# Side-chain substitutions in a minibinder against a MobA-like NTP transferase domain

A protein surface made largely of loops offers few regular features to grip, and a helical binder has to cover its nonpolar side chains while accommodating the charges among them. This was the problem posed by a site, rich in proline, on a bacterial MobA-like NTP transferase domain-containing protein. No binding measurements enter this document; every structure and effect was predicted.

Target sequence: MTYVKAKSNSAFSPMRDPIDRHPLHIGIVLLVGGQSKRMGCNKQLLPWRGKTVLDAVCGALHCGWEDYVKPAEFCKLPFVAVTGDDHEKLEPIVTSYGFEVVRNEHPERGQGLSIAIGVRYLVEKSPIPLDGILFSVGDQPLLTGNVVHQVISAFSDNFHSKTIVVPHYGANYQSGNPVLFGSHWFEPLQYIQGDQGGKTIIRGDGKDHVIKLWIRDDIGYDIDTPDDFERLKERESEA

Starting binder, 66 residues: MRKLTPEERFEVYYEVAKKNGLTDFYDRVKGGEKMTDEELREAFKNLSRDDYHIILDFLYFAAELR

In silico complex, binder last:
Amino acid sequence: MTYVKAKSNSAFSPMRDPIDRHPLHIGIVLLVGGQSKRMGCNKQLLPWRGKTVLDAVCGALHCGWEDYVKPAEFCKLPFVAVTGDDHEKLEPIVTSYGFEVVRNEHPERGQGLSIAIGVRYLVEKSPIPLDGILFSVGDQPLLTGNVVHQVISAFSDNFHSKTIVVPHYGANYQSGNPVLFGSHWFEPLQYIQGDQGGKTIIRGDGKDHVIKLWIRDDIGYDIDTPDDFERLKERESEA
Amino acid sequence: MRKLTPEERFEVYYEVAKKNGLTDFYDRVKGGEKMTDEELREAFKNLSRDDYHIILDFLYFAAELR
Repeated sequence: MTYVKAKSNSAFSPMRDPIDRHPLHIGIVLLVGGQSKRMGCNKQLLPWRGKTVLDAVCGALHCGWEDYVKPAEFCKLPFVAVTGDDHEKLEPIVTSYGFEVVRNEHPERGQGLSIAIGVRYLVEKSPIPLDGILFSVGDQPLLTGNVVHQVISAFSDNFHSKTIVVPHYGANYQSGNPVLFGSHWFEPLQYIQGDQGGKTIIRGDGKDHVIKLWIRDDIGYDIDTPDDFERLKERESEA
Repeated sequence: MRKLTPEERFEVYYEVAKKNGLTDFYDRVKGGEKMTDEELREAFKNLSRDDYHIILDFLYFAAELR
């Protein structure tokens, strides 16, 4: 089992040698339909860096995608956010970053339904076929454009329709989001049930195609409790 | 290996477009025209895997130069 070390942004100029590599067409599915019961509120809407936690995630996704390939006027961004509860509060945030929005009317049926909705939407609506889809969640306040770029770059460097990229964070190699699936997996992803998400593929039929990307920084931090959020704010002010 | 000039790259893009019956699409994109979703879908509909990525590279390269 081998981890691929994340490369620095200075080593990845999208346009430094375009003849040796063409850009892949990568879509983004942002899953924002879930809430933490332990917080008693929607943690994606918590105040963070002058906006919300969700704003930070959307900004990181947009910036990381743009670092891989500059936005072009020839097509719309292949970005969809799948909402559930709190749709009316979340929609204006994600749309301000160029995401189209689809509401999951049955968020109680688990994350698998939201994944299926997002994949179906992008596959059916994108005029240019997608090479892969990057999946993210709205509650990673420390996610950066650099991490998003590294996940996409690892996919591009190891491109195959079956390639899956899973980031692992920090000294404990904690797996997390965002996860990128190649186009081979678009059909199976539409039939995931319950709360397992993409793990049934990663642990099953896709296991031999997983690139484990090590992110040295421990930035996969999730907000689960009010104390977690206070520690995060403390960490931010001490930097 | 020698890096291709922009002119040489466009020659590669043109030959792939011509092979696929996409010379009108090529001329319009190179001329700066924004293609509709329907036009993009039609252009990519029957491309081989290799030709698909060459045409996609053309779209990005042309957009970068504008």

In the starting model, binder helix 3 lay against target P127, I128 and P129, while helix 4 spanned target H22, P23, F74 and D131. Each variant was compared with its parent, the best design at that point.

## L59F

For the binder in complex with the target, L59F was predicted to be an affinity-neutral change. In helix 4, L59 had packed on target F74, and the phenyl ring additionally reached target C75 and I128. Neighbouring contacts were traded: binder L56 moved from target I128 to L24, and binder Y60 left target F74 while gaining a hydrogen bond to target H25. These exchanges may have cancelled out, and L59 was retained.

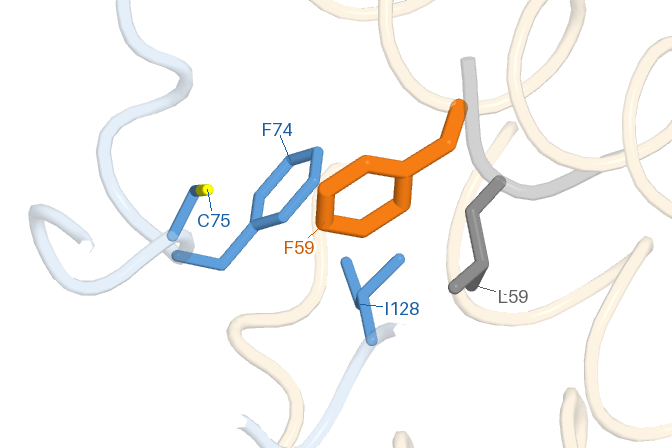
L59F beside target F74, C75 and I128, with the old side chain in gray, the new one in orange and target residues in blue. Here and below, any dashes link polar atoms that lie close in one sampled model; some don't hold up in repeat predictions, and the text doesn't count them.

## R41K

With R41K applied, binding was expected to persist essentially unchanged. The helix 3 arginine had donated a hydrogen bond to the backbone of target K125; lysine bonded to that of target E124 instead. Both packed on target P127, and binder Y52 gained contact with target I128. Either long, basic side chain apparently served, and the parent stayed in place.

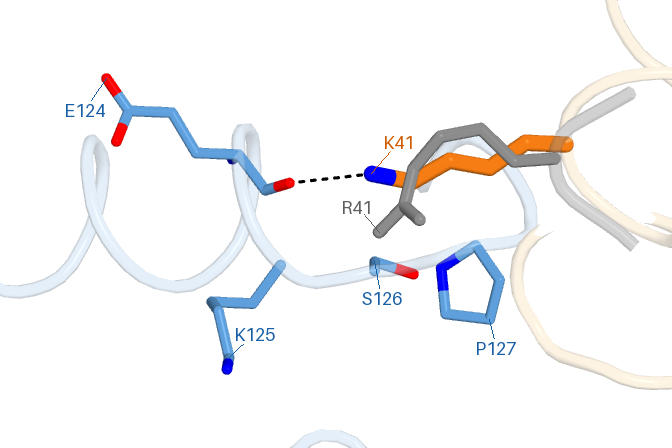
R41K with target E124, K125, S126 and P127.

## V29F

The V29F variant showed improved predicted binding. V29, in helix 2, had made no persistent contact with the target, whereas phenylalanine reached target F74, as binder A63 now also did. The larger aromatic side chain probably helped to enclose this hydrophobic ring. The variant became the parent.

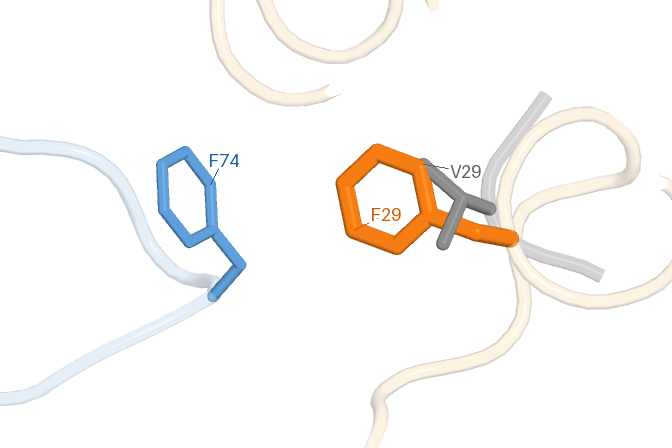
V29F and target F74.

## D37Q

In the modelled complex, D37Q was an affinity-reducing change. Aspartate and glutamine both packed on target P127 from helix 3, so the contacts did not explain the loss. Removing a negative charge near target K76 may have contributed, although no salt bridge had been identified. D37 was kept.

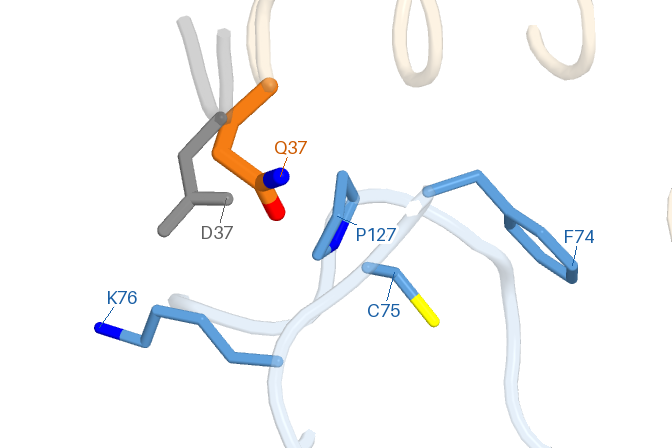
D37Q with target F74, C75, K76 and P127.

## R49L

On introducing R49L, the interaction was predicted to weaken. R49, in helix 4, had only grazed target F159 and S161. Leucine packed on target P23 instead, with the binder in a different pose. A nonpolar residue here may have favored a competing, poorer arrangement, and the substitution was dropped.

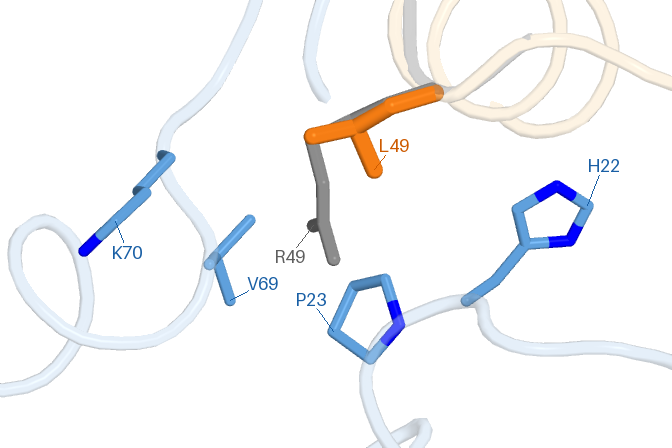
R49L with target H22, P23, V69 and K70, the old binder superimposed on the new pose.

## Y52R

The Y52R variant bound the target better in the prediction. From helix 4, tyrosine had packed on target P129 and D131, hydrogen bonding to the backbone of the former and to the latter. Arginine preserved the packing and backbone bond at P129 and formed a salt bridge with D131. Binder R49 also settled on target F159, and binder L56 on target F74. Pairing the carboxylate with a positive charge was the likely benefit, and V29F+Y52R became the parent.

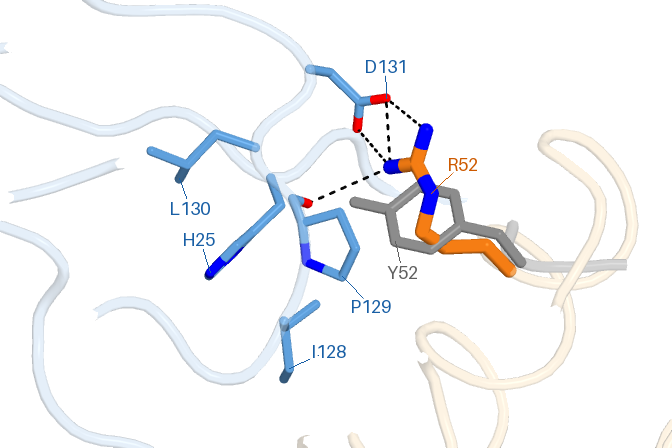
Y52R with target H25, I128, P129, L130 and D131.

## D37I

For the complex, D37I was computed to be a strongly affinity-reducing change. Isoleucine still touched target P127, but the pose shifted, binder R52 lost its hydrogen bond to the target P129 backbone, and binder D57 left target P23. Together with D37Q, this suggested a preference for a short, acidic side chain. The parent was retained.

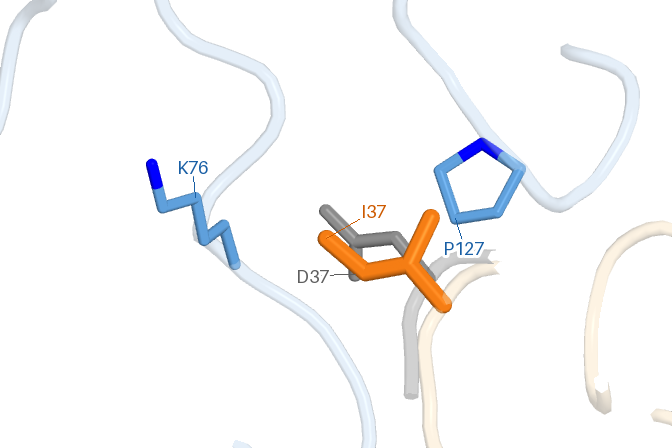
D37I with target K76 and P127.

## L59F in the V29F+Y52R background

When L59F was applied to this parent, binding was expected to weaken greatly. Like leucine, the ring contacted only target F74, and the bond from binder R52 to the target P129 backbone disappeared. Binder F29 now also occupied the surface of target F74, so crowding could explain the contrast with the earlier neutral result, although an influence of Y52R could not be excluded. Leucine was kept.

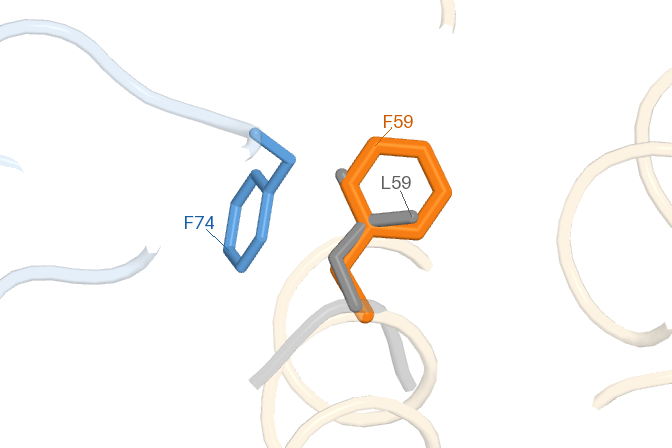
L59F and target F74 in the V29F+Y52R background.

## L4M

The L4M variant showed about the same predicted binding as its parent. In the N-terminal loop, L4 had made marginal contact with target I19, and the more flexible methionine packed against it. Binder R52 again lost its bond to the target P129 backbone, so that loss alone was unlikely to explain the preceding large declines. L4M was not adopted.

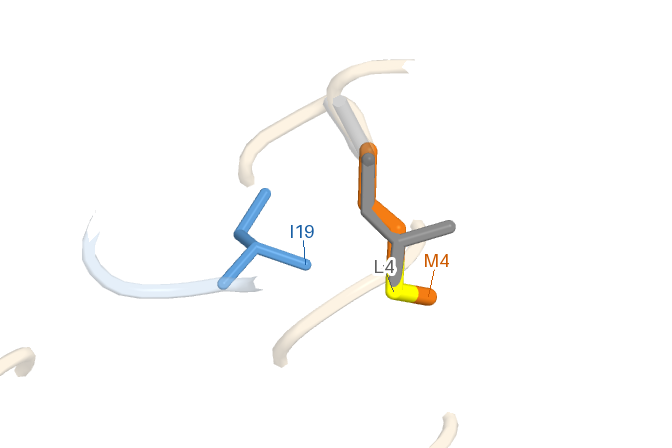
L4M and target I19.

## D57I

Within the modelled complex, D57I reduced affinity sharply. The helix 4 aspartate had hydrogen bonded to target H22 and packed on both H22 and P23; isoleucine retained only P23. Binder L56 and Y60 lost contact with that proline, and binder R52 lost its bond to the target P129 backbone. A hydrocarbon side chain cannot hydrogen bond to histidine, which probably loosened this stretch of the helix. D57 remained.

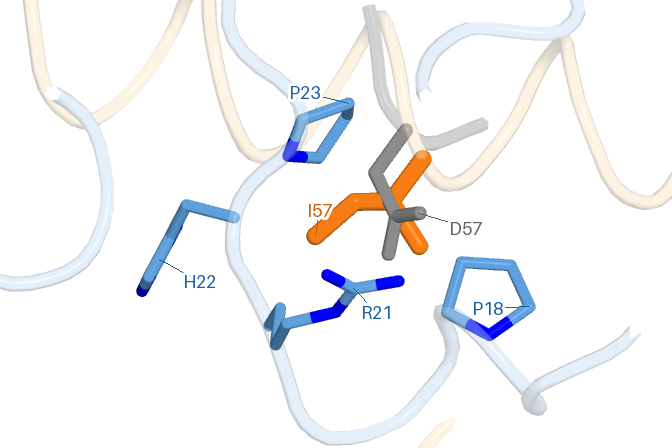
D57I with target P18, R21, H22 and P23.

## A63V

With A63V in place, binding was predicted to stay about the same. Near the end of helix 4, valine packed on target F74 as alanine had, while binder L56 lost contact with target P23. The modest added bulk seemed tolerable but brought no advantage, and alanine was kept.

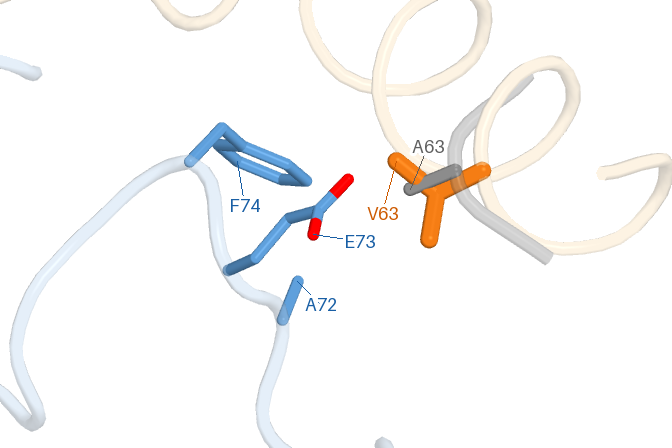
A63V with target A72, E73 and F74.

## A63K

The A63K variant showed reduced binding in the model. Lysine exchanged alanine's contact with target F74 for packing and a salt bridge with target E73. The ion pair apparently did not compensate for placing a long side chain where a compact one had fitted. The substitution was discarded.

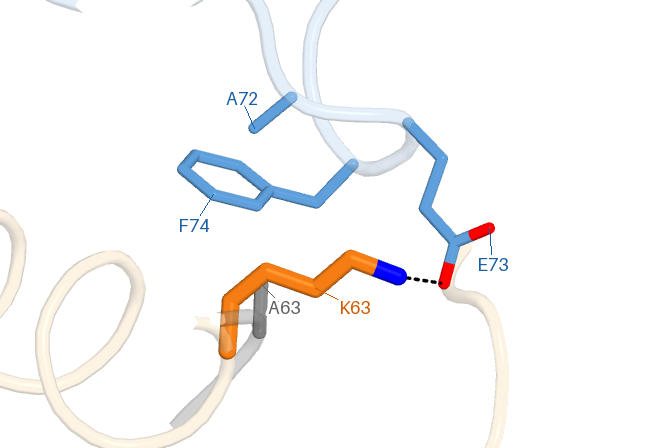
A63K with target A72, E73 and F74.

## R49Q

For the bound design, R49Q was predicted to be an affinity-enhancing change. Glutamine packed on target F159, as arginine had in this parent. Binder L4 gained target P18, while binder R52 lost its bond to the target P129 backbone. These contacts did not clearly account for the gain; given the leucine result, a polar but uncharged residue may have suited the position. R49Q was carried forward.

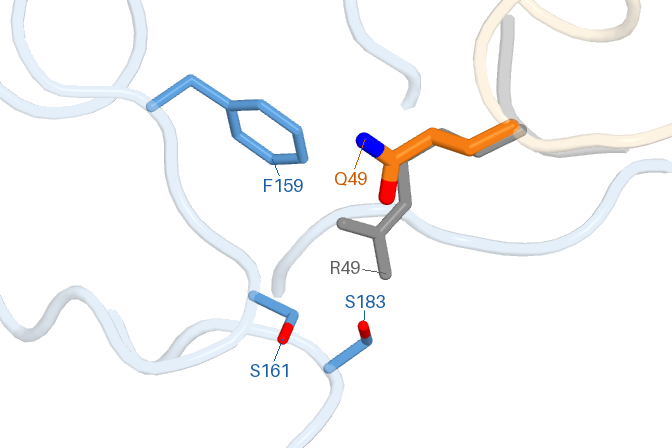
R49Q with target F159, S161 and S183.

## E7D

After E7D, binding was expected to remain much as before. Neither acidic side chain made a lasting target contact from helix 1, so shortening it while preserving the charge presumably mattered little. E7 was retained.

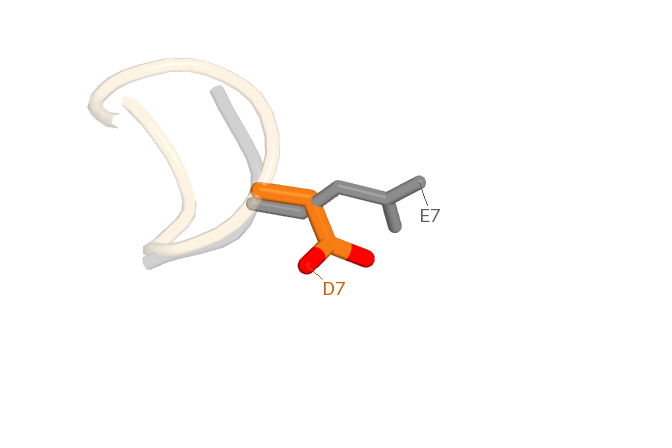
E7D, with no target residue close enough to be drawn.

## L4S

The L4S variant displayed essentially unchanged predicted binding. Leucine had packed on target P18 and I19, whereas the small, polar serine held no stable contact. As with L4M, the result suggested that this loop position contributed little. The parent was kept.

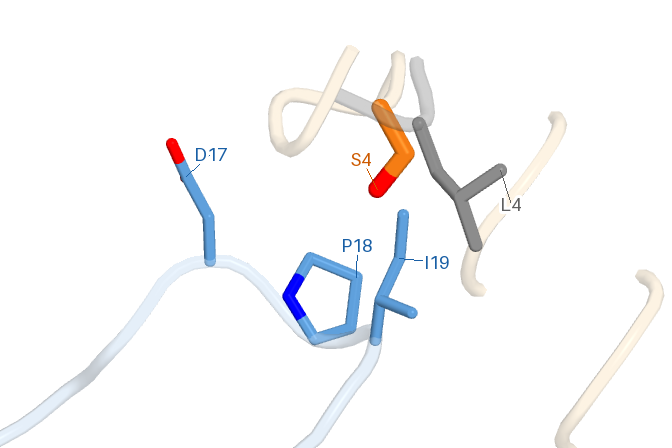
L4S with target D17, P18 and I19.

## A63L

In the computed complex, A63L was an affinity-reducing change. Leucine extended alanine's contact with target F74 to A72 and E73. Binder K34 gained target E73 and binder L40 gained target F74, but binder L56 lost target H25. The wider contact did not help, perhaps because side chains longer than valine disturbed the seating of helix 4. A63L was not carried forward.

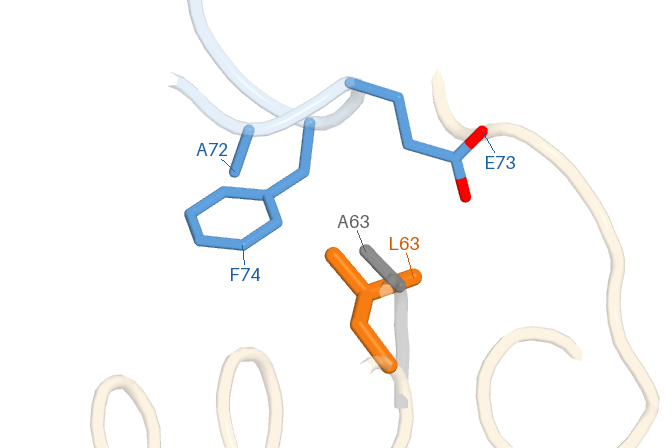
A63L with target A72, E73 and F74.

## Final design

The best design, V29F+R49Q+Y52R, was predicted to bind far better than the starting binder, and its interface was modelled with confidence.

Final sequence: MRKLTPEERFEVYYEVAKKNGLTDFYDRFKGGEKMTDEELREAFKNLSQDDRHIILDFLYFAAELR

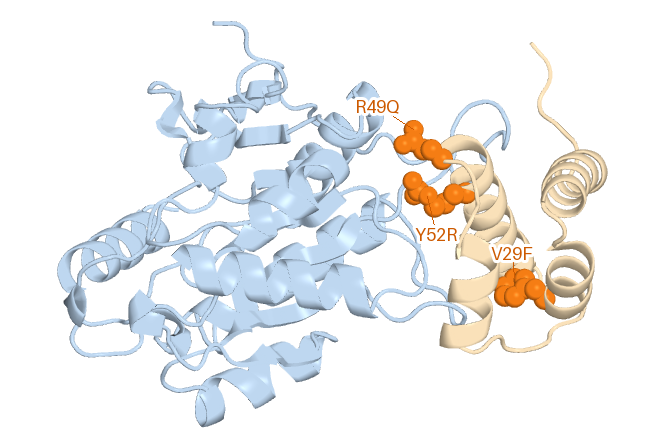
The final complex, with the target in pale blue, the binder in pale orange and side chains that differ from the start as orange spheres.

## Preferences of the site

The predictions favored a nonpolar enclosure of target F74, formed by binder F29, L56, L59, Y60 and A63. Within it, they preferred an aromatic ring at position 29, leucine at 59 in the improved background, and alanine or valine at 63. Binder D37, L40, R41 and F44 covered the target P127–P129 loop, with aspartate preferred at 37 and either arginine or lysine accepted at 41. The favored polar partners were binder R52 for target D131 and binder D57 for target H22, with uncharged Q49 against target F159. Binder H53 also hydrogen bonded to target D131 but was never varied, and positions 4 and 7 tolerated the substitutions tried.

The models argued against replacing either interface aspartate, against leucine at 49, against a further aromatic ring at 59 alongside F29 and R52, and against long side chains at 63, even when these added contacts or a salt bridge.